Engineer: The target is a bacterial TfoX N-terminal domain-containing protein, possibly just one domain of it, and the binder is an antibody Fv.

Target sequence: MTLDRRFASVSANLVAQDPAVEQGRMLHAPGLKISGKFFAFASREDLYVKLPAARVHELLDSGAGRPCEIRKGSPMREWIRLDPIDEDACVAYVNEARDFVARQPRR

Starting Fv: VH: EVQLQESGPSLVKPSQTLSLTCSVTGVSIEDDQWNWIRKFPGNKFEYMGYINLVGYTGYNPSLKSRISFTRDTSKNQFYLKLNSVTTEDTATYYCAIGIADIWGAGTTVTVSS VL: DVVMTQSPVSLPVSLGDQASISCRSSQSLLNSDGYTALHWFLQKPGQSPKLLIYKVSNRASGVPDRFSGSGSGTDFTFKISRVEAEDLGVYFCFQVYEDTATFGGGTKLEIK

Folding the sequences together gives this model.
């Protein structure tokens, strides 16, 4: 099962479970929003999630993730690119990102 | 409410670089995908490409060698550069958010000697 | 390379008539995740395009229920059940499939 298909399944389940979560879509990538903000999306077989900067740093240091870079040497502080080993890992990252973004002030 | 406004030159000479700005209010440009679209004389639209919330770009293959997008999050703006323009680049240029659900007002650019 | 063929180019109608606009793609628009990114826009004279229908059949917020969309695969239809004077303008389909996005050629709705 590809990541893109796995994310579609994870997304459908989360939207069904949590009324605050909605599907969003960038033009070429499916994603998930809470309170009007993206917290996860899948693109080209990678999972992208928004997490606290310290957590991103942990995942980069452990090698579990790779940086999201606009240009070389300039990574996003609160976004990380992941290749989860299975559906349970994908669910865990997506839930962690949802919880992080849900705590952010709306105002 | 989200609003987008294009700005830039109305006249550009052939072989020059066209530079346009999209100014955004009502949402941070870091929170969504942003698109450039143009409309030629005769009501023909062309999707030019995107820059997404993590900075990845995707360009129309017909423009890929000449086009680039950048952004400045401190100004809440994103930018189009189109190199080596010809008269065939004469169009109204629009920026748009997301799945093109909200568009800017458009800015008309004429490429002429 | 996805080519969108939109018909008719011009659609003259009387007020109260049904209007029907077709878009056909050169290949299936069904994505690997099971959704179809086919959208319909209206551009009125002097205005920016406005999204009417997204993902084949979903009306955008504030769009009256006289507007509808349907279709699958390569064939898509947009309908107005009873045309009103405010509906005049140019209608476009717009598709997104993998790394490509293409507009249809447009249909001018003209009120007699």
């Amino acid at each position: 099962m590809t990541l893109d298909r796995r994310f579609a399944s994870v997304s459908a389940n989360l939207v069904a479970q949590d009324p605050a979560v909605e599907q969003g879509r960038m033009l070429h990538a499916p994603g998930l929003k809470i309170s009007g903000k993206f917290f996860a999306f899948a693109s080209r077989e990678d999972l992208y999630v928004k997490l606290p900067a310290a957590r991103v740093h942990e995942l980069l240091d452990s090698g579990a993730g790779r940086p999201c870079e606009i240009r070389k040497g300039s990574p996003m502080r609160e976004w990380i690119r992941l290749d989860p080993i299975d559906e349970d890992a994908c669910v865990a990252y997506v839930n962690e990102a949802r919880d992080f973004v849900a705590r952010q002030p709306r105002r | 409410e989200v609003q987008l406004q294009e700005s830039g030159p109305s006249l550009v000479k052939p072989s020059q670089t066209l530079s346009l700005t999209c100014s955004v209010t009502g949402v941070s440009i870091e929170d969504d995908q942003w698109n450039w679209i143009r409309k030629f004389p005769g009501n023909k639209f062309e999707y030019m490409g995107y820059i997404n919330l993590v900075g990845y770009t995707g360009y129309n293959p017909s423009l890929k060698s000449r086009i680039s997008f950048t952004r400045d999050t401190s100004k809440n703006q994103f930018y189009l550069k189109l190199n080596s323009v010809t008269t065939e680049d004469t169009a109204t240029y629009y920026c748009a958010i997301g799945i093109a659900d909200i568009w800017g007002a458009g800015t008309t650019v004429t490429v002429s000697s | 390379d996805v080519v969108m063929t939109q018909s008719p180019v011009s659609l003259p109608v009387s007020l109260g008539d049904q209007a029907s606009i077709s878009c056909r793609s050169s290949q299936s628009l069904l994505n690997s995740d099971g959704y179809t990114a086919l959208h319909w826009f209206l551009q009125k004279p002097g205005q920016s395009p406005k999204l009417l229908i997204y993902k084949v059949s979903n009306r955008a917020s504030g769009v009256p229920d006289r507007f509808s969309g349907s279709g699958s695969g390569t064939d898509f239809t947009f309908k107005i059940s009873r045309v009103e004077a405010e509906d005049l303008g140019v209608y476009f389909c717009f598709q997104v499939y993998e790394d490509t996005a293409t507009f249809g050629g447009g249909t001018k709705l003209e009120i007699k």

Where is the site?

Analyst: It spans the loop from R25 to H28, strand residues including F38, F41, Y48 and W79, neighbouring loops carrying R44 and I70, and a helix around R5. Target residues have no prefix, while H: and L: mark the heavy and light chains, each numbered sequentially. All structures and binding effects here are computed, and only experiments could confirm them.

Engineer: Each step is compared with the parent, the best design so far. What does G to W at position H:55, in CDR-H2, do?

Analyst: Computed binding stays about level, so the parent stands. Glycine only grazes I70, whereas tryptophan packs against it and H:V54 reaches C68. The added contact brings no evident benefit.

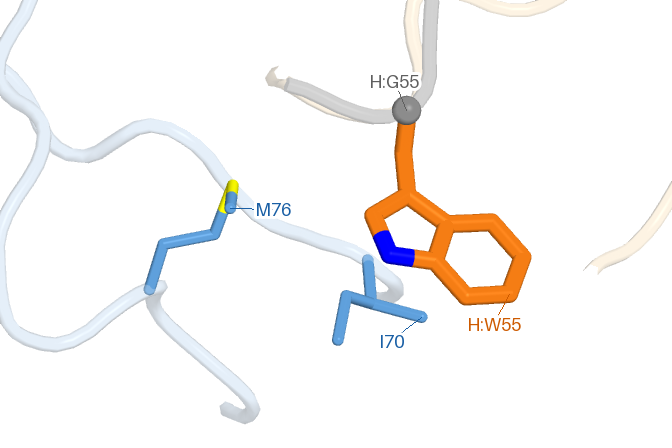
G to W at position H:55 near I70 and M76, with the old side chain gray, the new one orange and target residues blue. Throughout, dashed lines are the polar contacts of just the one model drawn; a bond that most other predictions lack is treated as absent in the text.

Engineer: What about D to Y at position H:31 and D to M at position H:32, in CDR-H1, with A to D at position L:101, in CDR-L3?

Analyst: That is a large predicted loss. In the parent, H:D31 brushes K37 and F38, H:D32 forms a salt bridge with K33, and L:A101 has no stable contact. The variant cannot be placed reliably. Removing acids beside lysines may hurt, but the replacements cannot be judged separately.

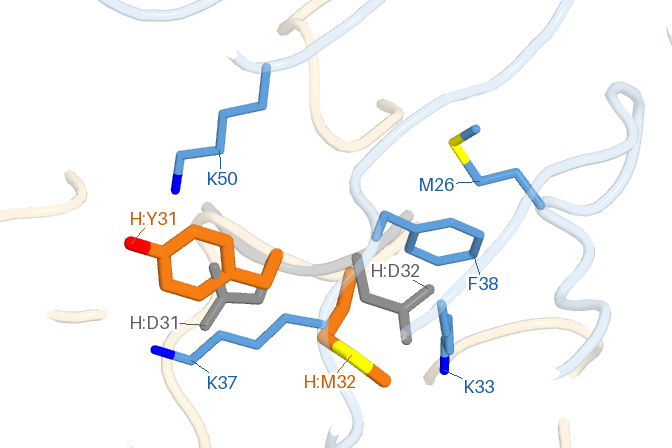
H:Y31 and H:M32 laid onto the parent's pose, near K33, K37 and F38.

Engineer: And D to F at position H:31, Y to I at position H:56 in CDR-H2, and S to G at position L:32 in CDR-L1?

Analyst: This variant is less likely to bind, by the model. In the parent, H:Y56 rests against Y48 and L:S32 skims R5, but the new pose is uncertain. Both steps with an aromatic at H:31 fare poorly, though neither isolates it.

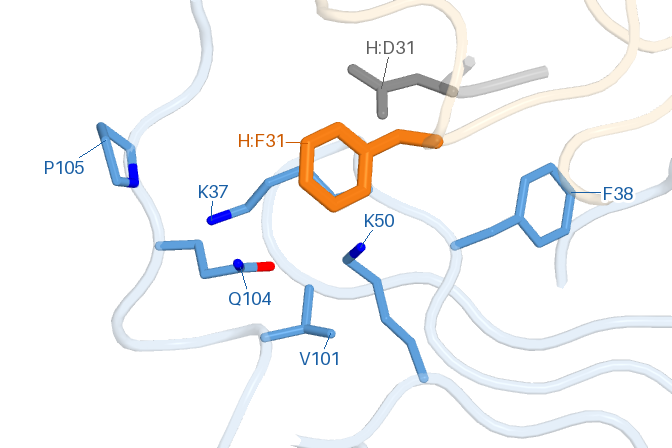
D to F at position H:31, with K37, F38 and K50.

Engineer: How does Q to R at position H:33, in CDR-H1, fare?

Analyst: Computed binding goes down sharply. Glutamine lies against M26 and L27, while arginine leaves no dependable pose. A long, positive side chain probably fits badly against this loop.

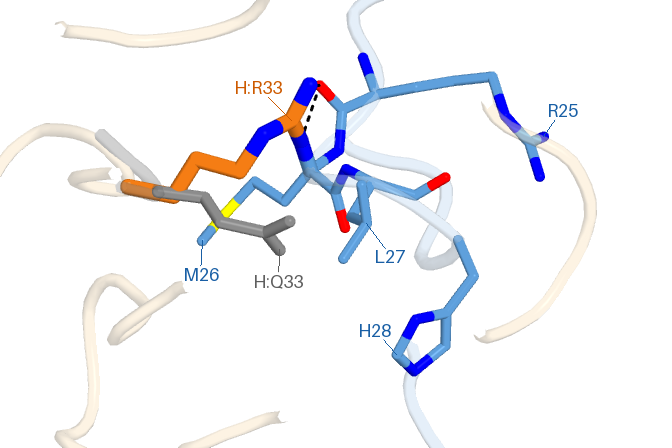
Q to R at position H:33, beside the loop from R25 to H28.

Engineer: Suppose the step is Q to L at position H:33, Y to V at position H:56, and S to V at position L:32?

Analyst: The combination is predicted to be harmless, without displacing the parent. H:L33 retains the packing on M26 and L27, H:V56 only brushes R44 and Y48, and L:V32 still skims R5. Elsewhere, contacts with L27 and I70 appear while others with H28 and R25 disappear, perhaps cancelling out.

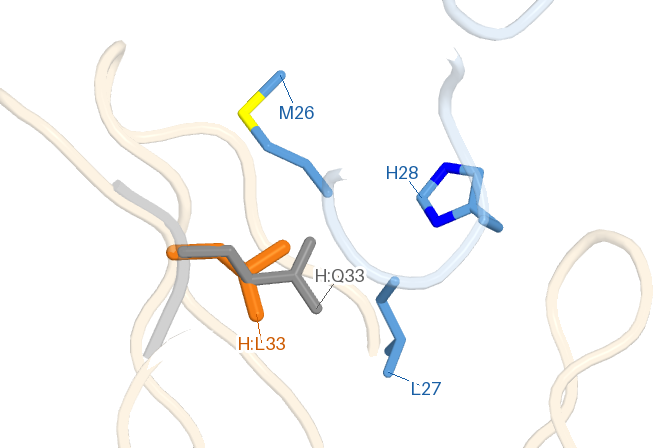
Q to L at position H:33, with M26, L27 and H28.

Engineer: What happens with L to Q at position H:53, in CDR-H2?

Analyst: The predicted effect is negative. Leucine nestles among M26, F38, F41 and W79, and with glutamine the pose becomes uncertain. A polar amide likely suits this hydrophobic patch poorly, since burial costs it hydrogen bonds to water.

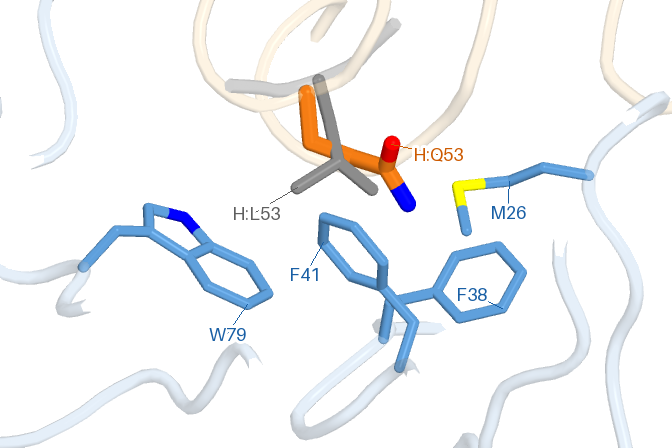
L to Q at position H:53, among M26, F38, F41 and W79.

Engineer: And F to M at position L:94, in CDR-L3?

Analyst: Computed binding hardly moves, and phenylalanine stays. Its contact with L27 is lost in the variant, as is packing on H28 by H:Y47 and L:V96. A new salt bridge from H:D31 to R107, and H:V54 meeting C68, may compensate.

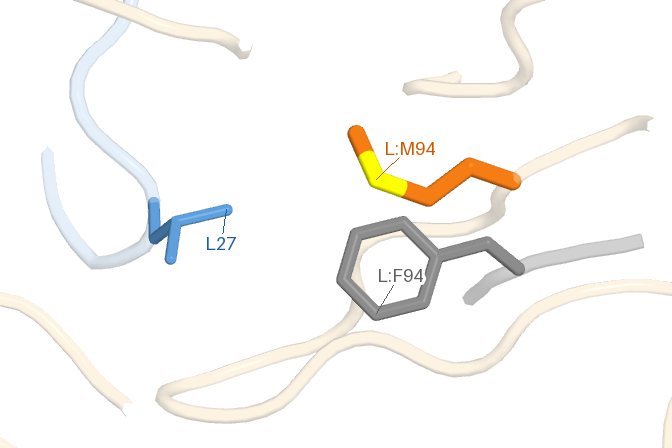
F to M at position L:94, near L27.

Engineer: What does A to E at position L:60, in CDR-L2, give?

Analyst: It gives a predicted gain and becomes the parent. Alanine makes no lasting contact, but glutamate forms a salt bridge with R25. H:D101 also pairs with that arginine, and L:D33 packs against A8. The longer, acidic side chain seems to help secure an exposed positive charge.

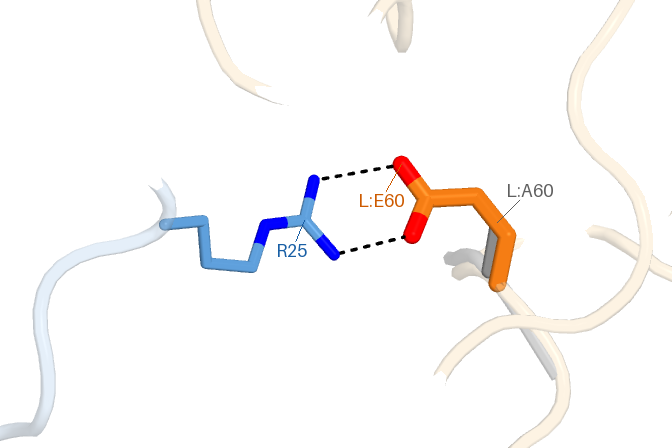
A to E at position L:60, with R25.

Engineer: What about Q to E at position H:33?

Analyst: Computed binding goes up greatly, and the replacement is carried forward. In this parent, glutamine packs only against M26. Glutamate adds packing on H28 and hydrogen bonds to the backbone of L27 and H28. A carboxylate accepts bonds from backbone NH groups well, which may explain its edge over glutamine, leucine and arginine. H:V54 also gains Y48 and C68, while the H:D32 bridge to K33 and the A8 contact go.

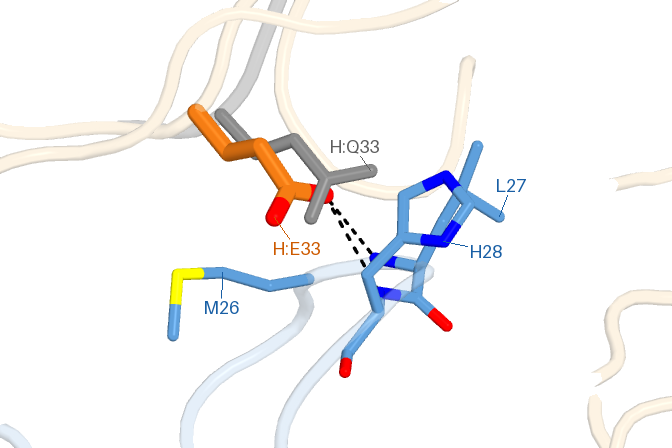
Q to E at position H:33, against M26, L27 and H28.

Engineer: How about Y to D at position H:50 in CDR-H2, G to Y at position H:98 in CDR-H3, and S to T at position L:32?

Analyst: Together they are predicted to be very harmful, and no reliable pose emerges. In the parent, H:Y50 packs against H28, H:G98 lightly touches R25 to L27, and L:S32 skims D4 and R5. Losing a ring or crowding the loop could be responsible, but the step cannot distinguish them.

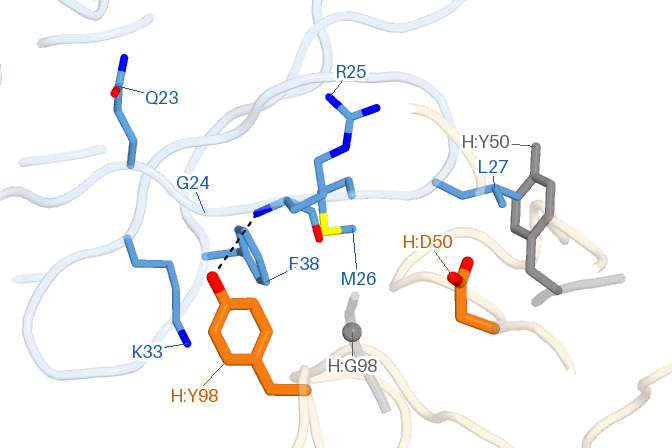
G to Y at position H:98 and Y to D at position H:50, with R25, M26 and L27.

Engineer: And G to A at position H:55, A to L at position H:100 in CDR-H3, and D to E at position L:99 in CDR-L3?

Analyst: The predicted effect is positive, so all three enter the parent. H:A55 packs against I70, which glycine only grazed. H:L100 reaches L27, where alanine had no stable contact, and L:E99 preserves the salt bridge to R44. L:V96 loses H28. Extra hydrophobic packing may help, though no single replacement can be credited, and tryptophan reached I70 without benefit.

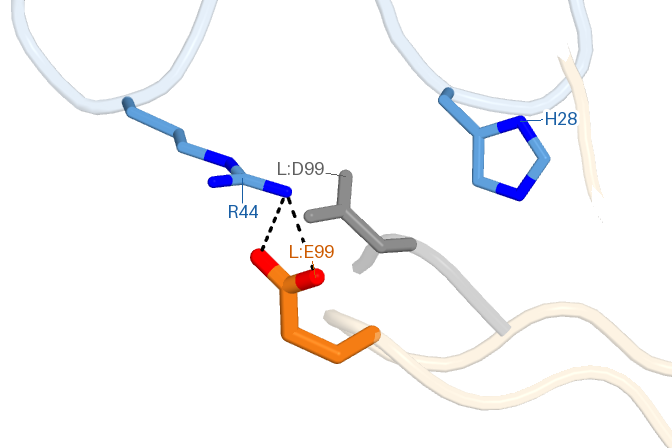
D to E at position L:99, with H28 and R44.

Engineer: What does I to L at position H:99, in CDR-H3, do?

Analyst: The predicted effect is neutral, and isoleucine remains. Both residues pack against R25 and form a backbone-to-backbone hydrogen bond with it. Leucine gives up M26 and L27 at little apparent cost.

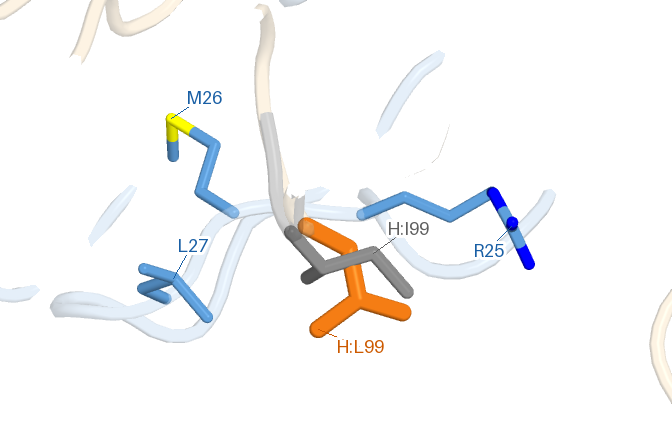
I to L at position H:99, beside R25, M26 and L27.

Engineer: And I to A at position H:99?

Analyst: Computed binding goes down. Alanine keeps the same R25 contacts as leucine, but now H:E33 loses a hydrogen bond to H28 and H:D101 loses its bridge to R25. Bulk here may hold the neighbouring polar contacts in place.

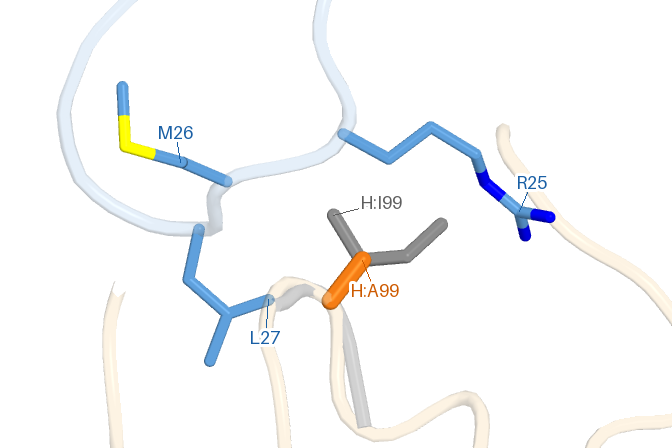
I to A at position H:99, beside R25, M26 and L27.

Engineer: What about S to D at position L:32?

Analyst: The model finds it about as likely to bind, so serine stays. The parent has a backbone-mediated hydrogen bond to R5 here, whereas aspartate merely brushes that residue. Being near an arginine does not guarantee a salt bridge.

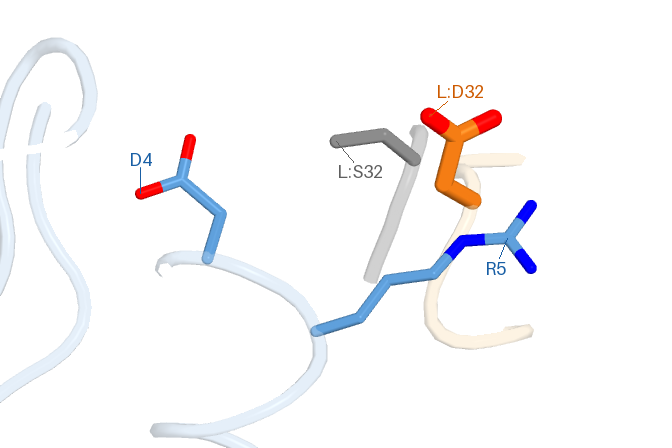
S to D at position L:32, near D4 and R5.

Engineer: How does E to V at position L:60 fare?

Analyst: The predicted loss is large. Valine has no stable target contact, so the salt bridge with R25 goes, along with a hydrogen bond from H:E33 to H28. With alanine also inferior, this suggests the position needs charge and reach.

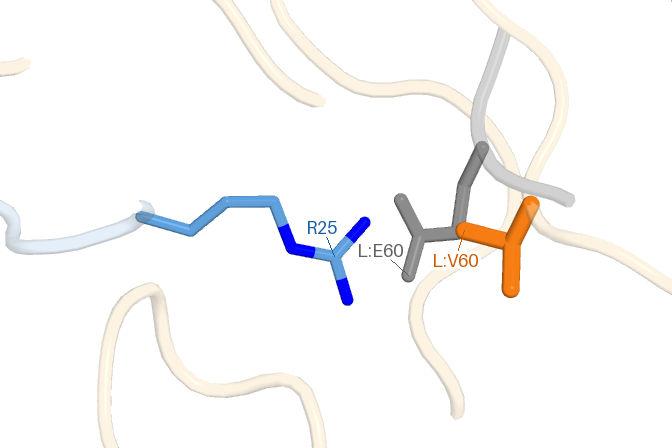
E to V at position L:60, with R25.

Engineer: And S to D at position H:28, in CDR-H1?

Analyst: Computed binding is essentially unchanged, and the parent stands. Serine makes no lasting contact and aspartate only grazes R107, probably too loosely to matter.

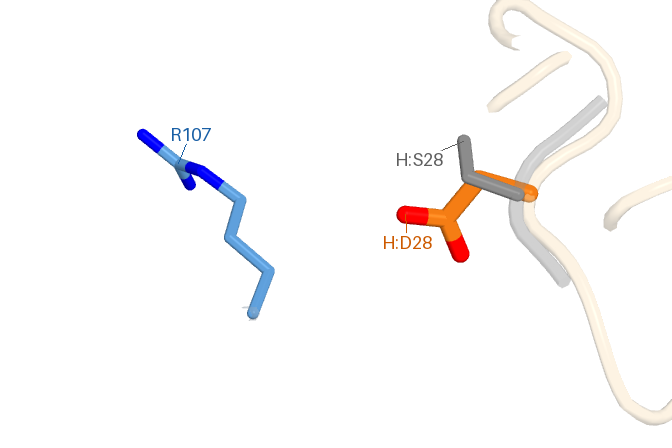
S to D at position H:28, near R107.

Engineer: What does Y to H at position H:56 do?

Analyst: It is predicted to be harmless, but is not adopted. Tyrosine now packs against R44 and hydrogen bonds to it, while histidine leans on Y48 instead. The position seems able to trade one partner for another.

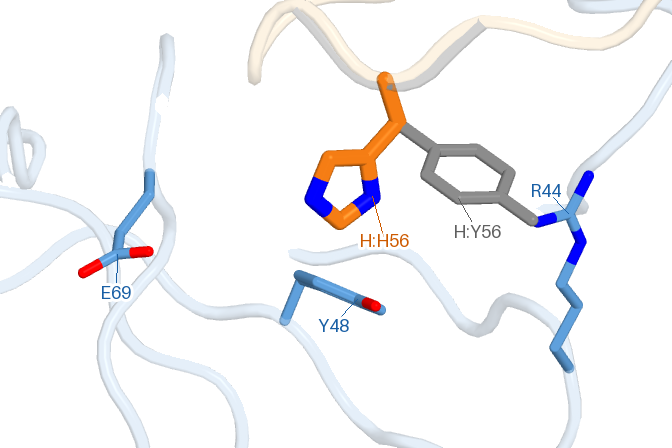
Y to H at position H:56, with R44, Y48 and E69.

Engineer: Which design comes out best?

Analyst: The one carrying H:E33, H:A55, H:L100, L:E60 and L:E99. It is far more likely to bind than the start, by the model, and its interface is predicted with confidence.

Final Fv: VH: EVQLQESGPSLVKPSQTLSLTCSVTGVSIEDDEWNWIRKFPGNKFEYMGYINLVAYTGYNPSLKSRISFTRDTSKNQFYLKLNSVTTEDTATYYCAIGILDIWGAGTTVTVSS VL: DVVMTQSPVSLPVSLGDQASISCRSSQSLLNSDGYTALHWFLQKPGQSPKLLIYKVSNRESGVPDRFSGSGSGTDFTFKISRVEAEDLGVYFCFQVYEETATFGGGTKLEIK

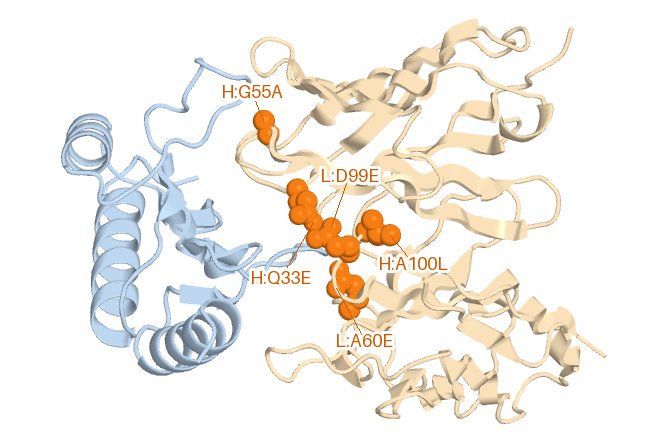
The final complex, with the target pale blue, the binder pale orange and the changed side chains as orange spheres.

Engineer: So what does this target want from a binder?

Analyst: The predictions favor a grip on the loop from R25 to H28: glutamate at H:33 for its backbone, glutamate at L:60 joining H:D101 on R25, and a bulky aliphatic residue at H:99. They also favor leucine at H:53 against M26, F38, F41 and W79. H:V54 extends that hydrophobic contact, H:Y47, H:Y50 and H:L100 cover L27 and H28, and the acids H:D31 and L:E99 meet K37 and R44, though their separate contributions are untested. H:28, H:55, H:56, L:32 and L:94 tolerate some change.

The predictions argue against arginine at H:33, glutamine at H:53, alanine at H:99 and losing the acid at L:60. Aromatics at H:31 or H:98 and aspartate at H:50 are suspect, but only from combined steps.